# Reading the interface of a minibinder against a tRNA nucleotidyltransferase-related protein

The target is a tRNA nucleotidyltransferase/poly(A) polymerase RNA and SrmB-binding domain-containing protein from environmental samples. The sequence used here may be just one domain of it.

Target sequence: MECGEMLERVSRERIGAEMQHILTGGNVGEIVAVMSESGTLERVLPGIRTTTEPAFGSDFVVNLAMLCSAEDDDGGALAEKLRGALVLAKEPLRAISFLHDAASASLLAEIGSLRRFKAAIPEAWQESFISYSEGLGRDLGGFRSALSSLEDLRAGNKPLVDGNMLVDATGLEPGPRMGRLKGWLHRVQVERDLSSSDEVLSLLRELDWNDSDHEEWLALSWP

The site lies in the largely helical N-terminal region. It offers nonpolar side chains, including Met6, Leu7, Val10, Ile15, Ile22, Ile31, Val34, Met35 and Val44, interspersed with charged ones such as Arg9, Arg14, Glu18, Glu30 and Arg43.

The binder is a 64-residue minibinder with three strands and a helix.

Starting sequence: MSEEERPRRLLLLFLYDEEGDVIILIEITLDDEVVVDVTPEATEEGIRRAQEIGEKLLELLNKQ

In silico complex, binder last:
């Protein structure tokens, strides 16, 4: 019998459904350990390096991200493998990609970083990151405490400086460079909790936007 | 009499020979039965191991 023909007898959709049931229940760690020891896990998640050491919880996305946390590829590559293996929807895959890339993120309670975390990361993913990191054994006590104490941004999350203001202040033409500058200003606006367009525009006198490579400017993101 | 579909808990597990071919499929029904579906190539030892693994998984699922 050719290798792989029997594996095709069970659709990836069915395998994905079975994994959802397994990873949302209790005893997840014991069940995946049995699957790993029997060789089944390698066939369910082909080409993905798994670990059964995490403290699994009850959330499918967080548990699957923890199970795959030993994977060497980045979050985008992992998400693509999981899409093929389990036929997952885009939303779970984007969440897992984020968690995988954020696994080693600094948990220092630096206020600018905390502001970016709350502003750039969807609230559901913020909660998932905390569960994921705790399941992997990271100490989040200080991070959680700092987040709970963090005041809301005075001017909200939206950019205070639009494209027209930026054209007027810089003389730049619409295009990739101006888009990158707008993103960089937005990042600093959030980091510093700036509350007026004048404050944000004053950054143009501080940031080296004339001489630096705009491909290296960071938008609002976390980390 | 019409053919009866057996409800399933949807837990599927695969066992492999040493060459990596899937030779045994393990299913657990809603009635908490372990069903072992095999190819003609399955060995008696492989079937016994599949039953033991299926029973272990059933116990773990019932603790959920």
């Amino acid at each position: 019998m050719e290798c792989g023909e029997m594996l095709e007898r069970v659709s990836r959709e069915r395998i994905g459904a079975e994994m959802q049931h397994i990873l949302t229940g209790g005893n997840v760690g014991e069940i995946v350990a049995v699957m790993s020891e029997s060789g089944t896990l390698e066939r369910v998640l082909p080409g993905i390096r798994t670990t059964t050491e995490p403290a699994f919880g009850s959330d499918f996305v967080v548990n699957l991200a923890m199970l795959c946390s030993a994977e060497d590829d980045d979050g985008g590559a992992l998400a693509e493998k999981l899409r093929g293996a389990l036929v997952l929807a885009k939303e779970p895959l984007r969440a897992i990609s984020f968690l995988h890339d954020a696994a080693s993120a600094s948990l220092l309670a630096e206020i600018g970083s905390l502001r970016r975390f709350k502003a750039a990361i969807p609230e559901a993913w913020q909660e998932s990151f905390i569960s994921y990191s705790e399941g992997l054994g990271r100490d989040l006590g200080g991070f959680r405490s700092a987040l709970s104490s963090l005041e809301d941004l005075r001017a909200g999350n939206k950019p205070l400086v639009d494209g027209n203001m930026l054209v007027d202040a810089t003389g730049l033409e619409p295009g990739p460079r101006m888009g990158r500058l707008k993103g960089w200003l937005h990042r600093v606006q959030v980091e510093r909790d700036l509350s007026s367009s004048d404050e944000v525009l004053s950054l143009l006198r501080e940031l080296d936007w004339n001489d630096s490579d705009h491909e290296e400017w960071l938008a609002l993101s976390w980390p | 009499m019409s053919e009866e579909e057996r409800p399933r808990r949807l837990l599927l597990l695969f066992l492999y020979d040493e060459e990596g071919d899937v030779i045994i499929l393990i299913e657990i029904t809603l009635d908490d039965e372990v069903v072992v579906d095999v190819t003609p190539e399955a060995t008696e030892e492989g079937i016994r191991r599949a039953q033991e693994i299926g029973e272990k998984l059933l116990e773990l699922l019932n603790k959920q």

Every structure and outcome described here is a computed prediction, and none rests on a binding measurement. Each round edits the best design so far, called the baseline, and is judged against it. Edited residues always belong to the binder.

## Round 1: positions 12 and 60

Changing leucine 12 to lysine and leucine 60 to histidine makes the design less likely to bind, by the model. Position 12 is in the first strand and position 60 in the helix. Neither this variant nor the starting design is placed reliably on the target, so there are no contacts to compare. The loss of nonpolar surface is a possible cause, and both edits are dropped.

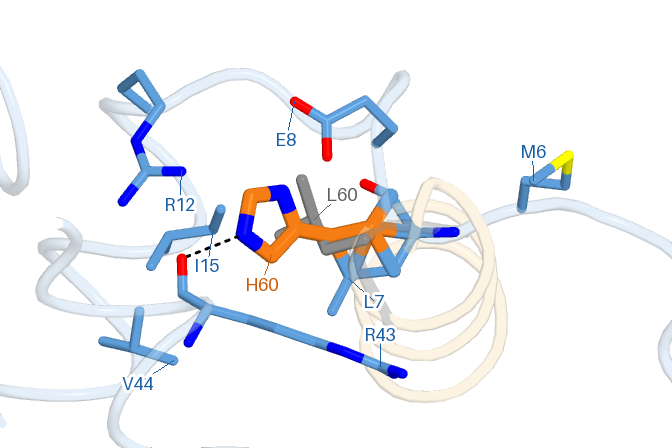
Leucine 60 to histidine, with the old binder laid onto the new pose, shows the old side chain in gray, the new in orange, and target residues including Met6, Leu7, Ile15 and Arg43 in blue. The close-ups each come from a single predicted structure, whose polar contacts are dashed; only those that persist from model to model count as bonds in the text.

## Round 2: positions 16, 21 and 62

With tyrosine 16 to glutamate, aspartate 21 to asparagine and asparagine 62 to serine, the modelled chance of binding is about the same. Unlike the baseline, this variant has an interpretable pose. Glu16, in the first strand, forms a salt bridge with target Arg43, Asn21 in a loop grazes target Cys3, and Ser62 in the helix makes no consistent contact. The charge pairing is sensible, but the set brings no net gain and is not kept.

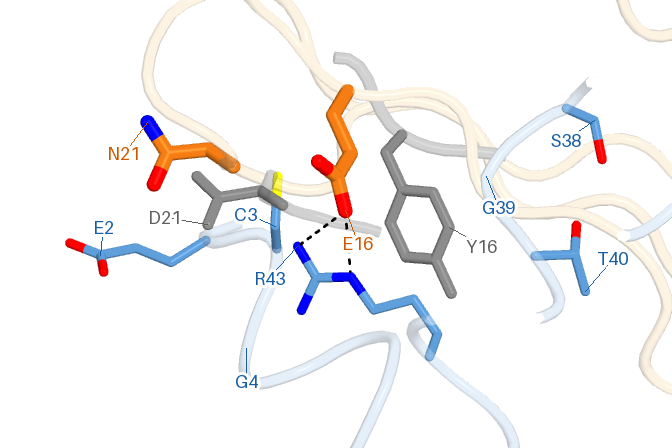
Aspartate 21 to asparagine and tyrosine 16 to glutamate are shown with target residues including Cys3, Thr40 and Arg43.

## Round 3: positions 11, 13 and 57

Leucine 11 to phenylalanine, leucine 13 to arginine and leucine 57 to valine give a design that the model finds less likely to bind. The first strand gains an aromatic ring and a long charged side chain, while the helix loses some bulk. Without a trustworthy pose on either side, the setback cannot be traced to a contact. The baseline stands.

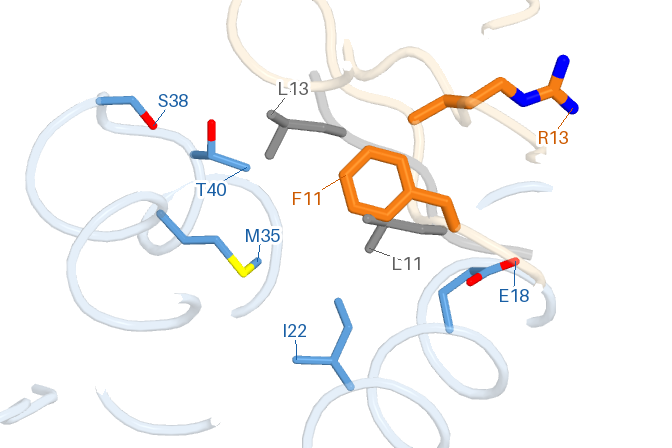
Leucine 13 to arginine and leucine 11 to phenylalanine appear with target Glu18, Ile22, Met35, Ser38 and Thr40.

## Round 4: positions 10, 14 and 64

This round combines leucine 10 to lysine, phenylalanine 14 to methionine and glutamine 64 to asparagine, and predicted binding becomes less likely. Two edits fall in the first strand and the third at the C-terminus. The binder's placement remains uncertain, so contacts offer no explanation, and none of the edits is retained.

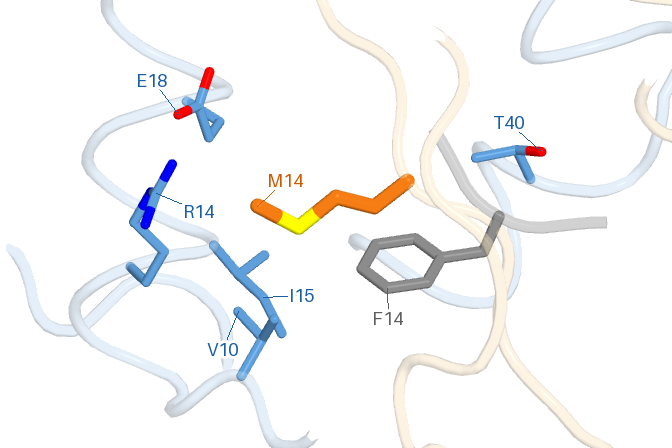
Phenylalanine 14 to methionine is drawn with target Val10, Arg14, Ile15, Glu18 and Thr40.

## Round 5: positions 9 and 12

After arginine 9 to histidine and leucine 12 to glutamate, both in the first strand, the design is less likely to bind, by the model. There is again no dependable pose, and the pair is discarded. Variants with either charge at position 12 have now lost ground, which suggests a preference for a nonpolar side chain, although neither charge is tested alone.

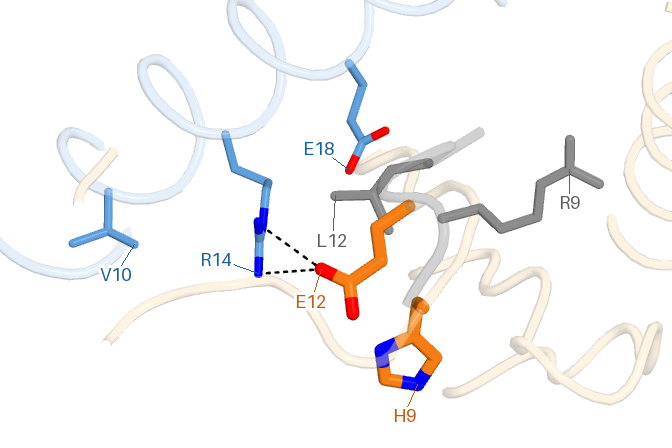
Leucine 12 to glutamate and arginine 9 to histidine are shown with target Val10, Arg14 and Glu18.

## Round 6: position 53

Isoleucine 53 to threonine leaves the predicted likelihood of binding essentially unchanged. The edit keeps a branched side chain in the helix but makes it smaller and more polar. Neither version settles convincingly on the target, and the starting design remains the baseline.

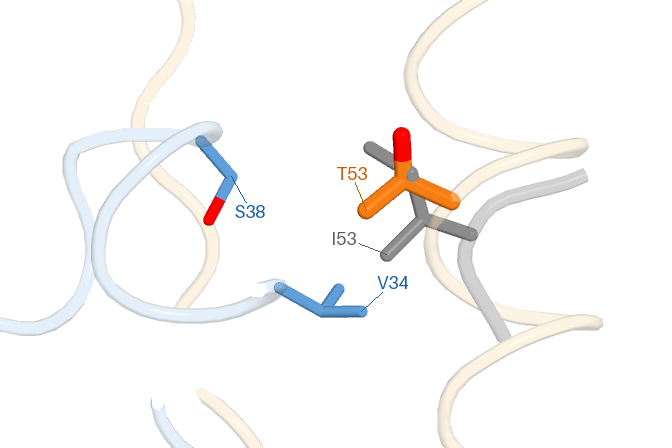
Isoleucine 53 to threonine appears with target Val34 and Ser38.

## Round 7: position 8

With arginine 8 to histidine, the model rates the design about as likely to bind as before. In the loop leading into the first strand, a long cation gives way to a compact, mostly neutral ring. The complex is still too uncertain to read, and the edit is not kept.

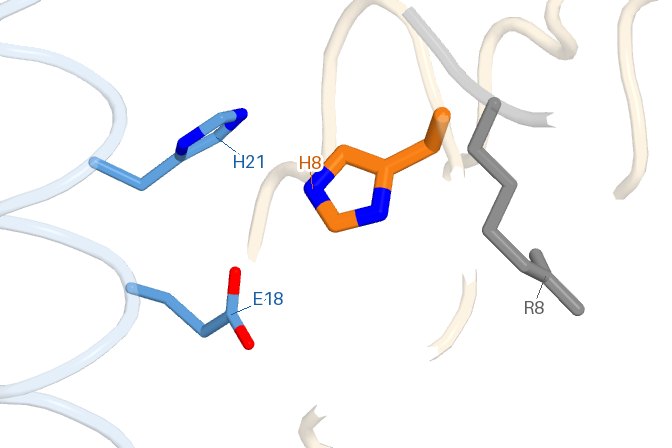
Arginine 8 to histidine is shown with target Glu18 and His21, the old binder laid onto the new pose.

## Round 8: positions 8, 13 and 21

Together, arginine 8 to histidine, leucine 13 to proline and aspartate 21 to asparagine make the design more likely to bind, by the model. All three enter the baseline, which now has a defined pose. His8 rests against target Arg14 and hydrogen-bonds to target Glu18, while Pro13, in the first strand, lies against target Ile15. Asn21 has no stable partner.

His8 alone is neutral in round 7, and Asn21 belongs to a neutral set in round 2, so Pro13 is the natural suspect. Its compact, nonpolar ring restricts the backbone and may hold the strand in a shape that suits the target. No variant isolates it, however, and the edits may act together.

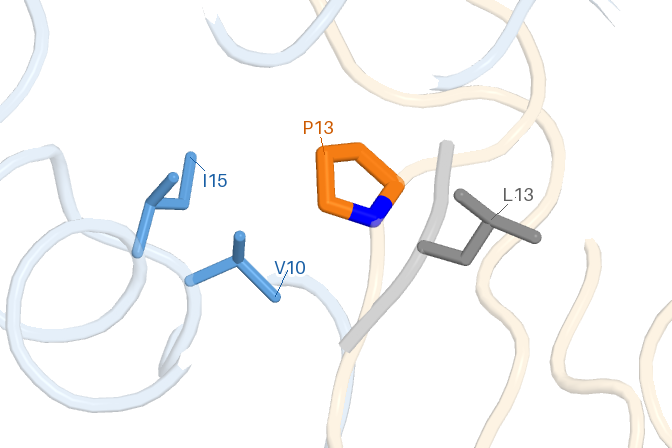
Leucine 13 to proline is drawn with target Val10 and Ile15, the old binder laid onto the new pose.

## Round 9: positions 22 and 60

Valine 22 to isoleucine with leucine 60 to serine lowers the modelled chance of binding. In the baseline, the loop residue Val22 meets target Leu7. Leu60 lies against target Glu30 and Ile31 and has a backbone hydrogen bond to target Asn27. The variant can no longer be placed reliably and is set aside. Serine is probably too small and polar to replace leucine's packing, though the extra bulk at position 22 could also matter.

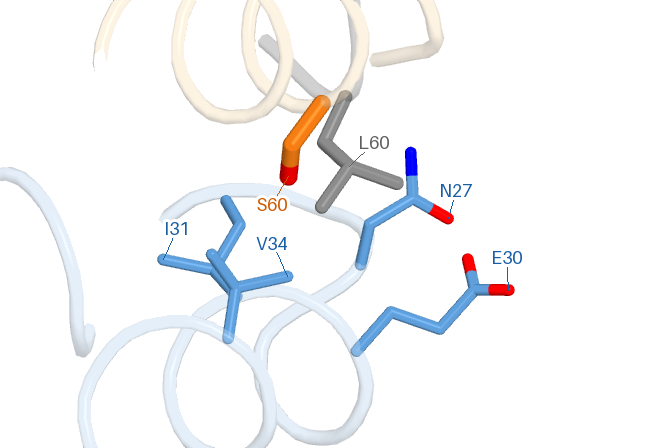
Leucine 60 to serine appears with target Asn27, Glu30, Ile31 and Val34, the variant laid onto the earlier design's pose.

## Round 10: positions 22 and 38

Valine 22 to proline with valine 38 to alanine yields a design far more likely to bind, by the model, and both edits are carried forward. Where Val22 packs against target Leu7, Pro22 covers target Met6, Leu7 and Val10. Position 38, in the third strand, stays peripheral: valine brushes target Cys3, Gly4 and Leu7, and alanine brushes target Met1 and Met6.

The wider interface shifts too. Binder Leu11 leaves target Met6 and Arg14 for Arg9, Pro13 gains target Arg43, and Asn21 gains target Cys3, while binder Arg6 loses target Met6. Proline plausibly stiffens the loop over a nonpolar patch, and the smaller alanine may let the binder settle there. Their contributions cannot be separated.

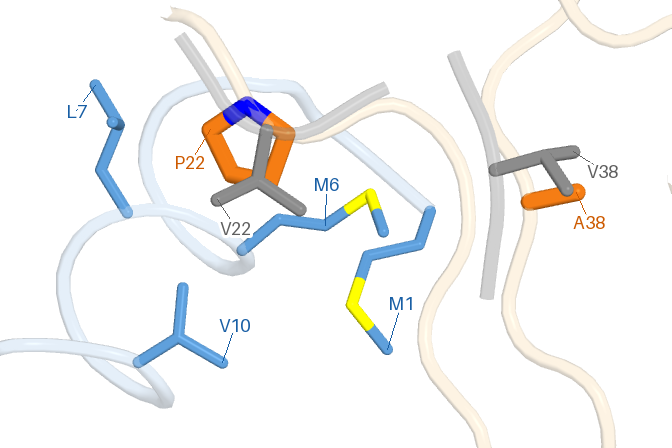
Valine 22 to proline and valine 38 to alanine are shown with target Met1, Met6, Leu7 and Val10.

## Round 11: position 53

On the current baseline, isoleucine 53 to threonine makes predicted binding more likely, and the edit is kept. Both side chains sit against target Ser38, whose small polar group may be a better neighbor for threonine. Elsewhere, binder Leu12 replaces Phe14 against target Thr40. The same edit is neutral in round 6, so its benefit appears to depend on the rest of the interface being in place.

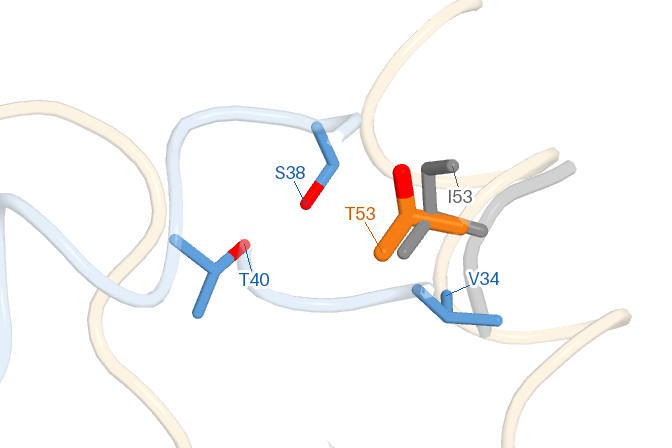
Isoleucine 53 to threonine is drawn with target Val34, Ser38 and Thr40.

## Round 12: positions 9, 12 and 25

The model judges a design with arginine 9 to proline, leucine 12 to glycine and leucine 25 to serine far less likely to bind. In the baseline, binder Arg9 only skims target Glu18 and His21, but both leucines are well engaged. Leu12 contacts target Met35 and Thr40, and Leu25, in the second strand, contacts target Met6, Arg9 and Val10.

The variant has no credible placement and is dropped. Stripping away the leucine side chains is a likely cause, although proline and glycine could also disturb the first strand.

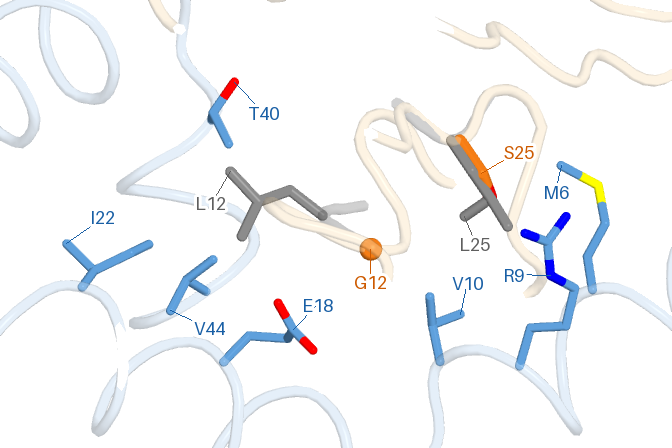
Leucine 12 to glycine and leucine 25 to serine appear with target residues including Met6, Arg9, Val10 and Thr40, the variant laid onto the earlier design's pose.

## Round 13: position 39

Threonine 39 to lysine leaves the design less likely to bind, by the model. In this loop, threonine touches target Met6, and lysine reaches target Cys3 as well. Binder Leu10 also gains target Glu18. Against that, binder Arg6 loses its salt bridge to target Glu18 and its packing with target His21, and Leu11 loses target Val10. The longer side chain may nudge the binder enough to trade useful contacts for poorer ones. Thr39 stays.

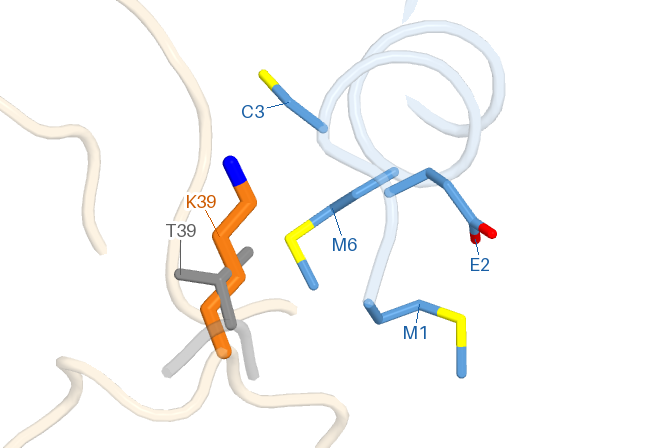
Threonine 39 to lysine is shown with target Met1, Glu2, Cys3 and Met6.

## Round 14: position 27

Changing glutamate 27 to glutamine makes little difference to the computed likelihood of binding. Glu27, in the second strand, forms a salt bridge with target Arg9, whereas the neutral glutamine only grazes it. Binder His8 also comes away from target Arg14. Neither contact seems essential, perhaps because water competes well for such polar groups. The baseline keeps Glu27.

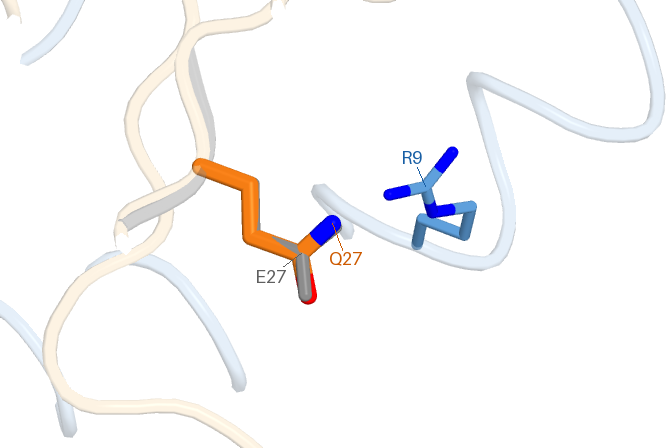
Glutamate 27 to glutamine is drawn with target Arg9.

## Round 15: positions 13, 16 and 61

With proline 13 to aspartate, tyrosine 16 to histidine and leucine 61 to phenylalanine, the design is far less likely to bind, by the model. Pro13 fits against target Ile15, Arg43 and Val44, but aspartate retains only Arg43. His16 keeps the tyrosine's contact with that same arginine. In the helix, Leu61 scarcely reaches target Ile31, while Phe61 packs against both Ile22 and Ile31, and binder Leu57 gains Ile31 too.

Meanwhile, binder Arg6 loses target Glu18 and His21, and Pro22 loses target Val10. A carboxylate beside a nonpolar patch is a plausible source of the damage, though it is not tested alone. The added helix packing does not rescue the set, and none of the edits is kept.

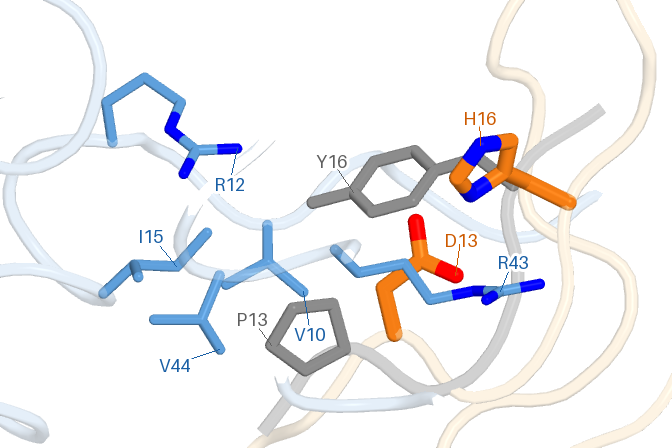
Proline 13 to aspartate and tyrosine 16 to histidine appear with target Val10, Arg12, Ile15, Arg43 and Val44.

## The best design

The round 11 design ranks best overall. It has a confidently predicted interface and, by the model, is far more likely to bind than the start. It carries arginine 8 to histidine, leucine 13 to proline, aspartate 21 to asparagine, valine 22 to proline, valine 38 to alanine and isoleucine 53 to threonine.

Final sequence: MSEEERPHRLLLPFLYDEEGNPIILIEITLDDEVVVDATPEATEEGIRRAQETGEKLLELLNKQ

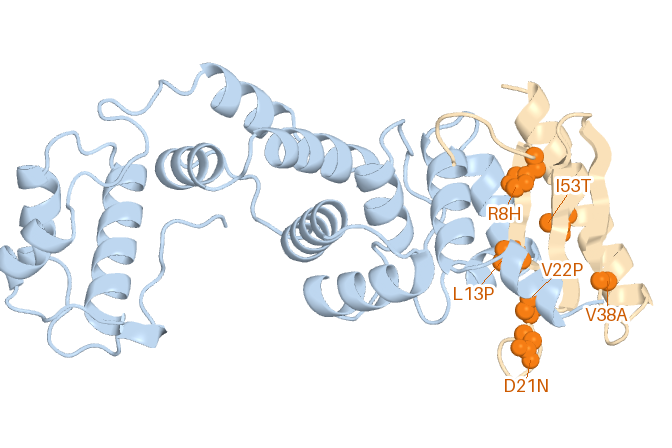
The whole final complex shows the target in pale blue and the binder in pale orange, with side chains that differ from the start as orange spheres.

## What this target wants from a binder

The predictions favor a largely nonpolar binding face. Pro13 meets target Ile15, Arg43 and Val44, while Pro22 and Leu25 cover the patch around target Met6 and Val10. Leu12 meets target Met35 and Thr40, and Leu60 meets target Glu30 and Ile31. Compact rings seem to suit positions 13 and 22, and leucine-sized side chains positions 12, 25 and 60, though all this evidence comes from combined edits. The one isolated gain is the small, polar Thr53 opposite target Ser38.

Further support comes from binder Leu10 against target Ile22, Lys56 and Leu57 against target Val34, and backbone hydrogen bonds from Leu11 to target Glu18 and from Phe14 to target Arg43. Complementary charges complete the modelled interface: binder Arg6 pairs with target Glu18, Glu27 and Asp37 with target Arg9, and Lys63 with target Glu30. The Arg6 bridge disappears in two poorer variants, which hints that it matters, whereas the charge at position 27 appears dispensable.

The predictions argue against lysine at position 39. With the caution due to combined edits, they also argue against charges at positions 12 and 13, and against shrinking the interface leucines to glycine or serine.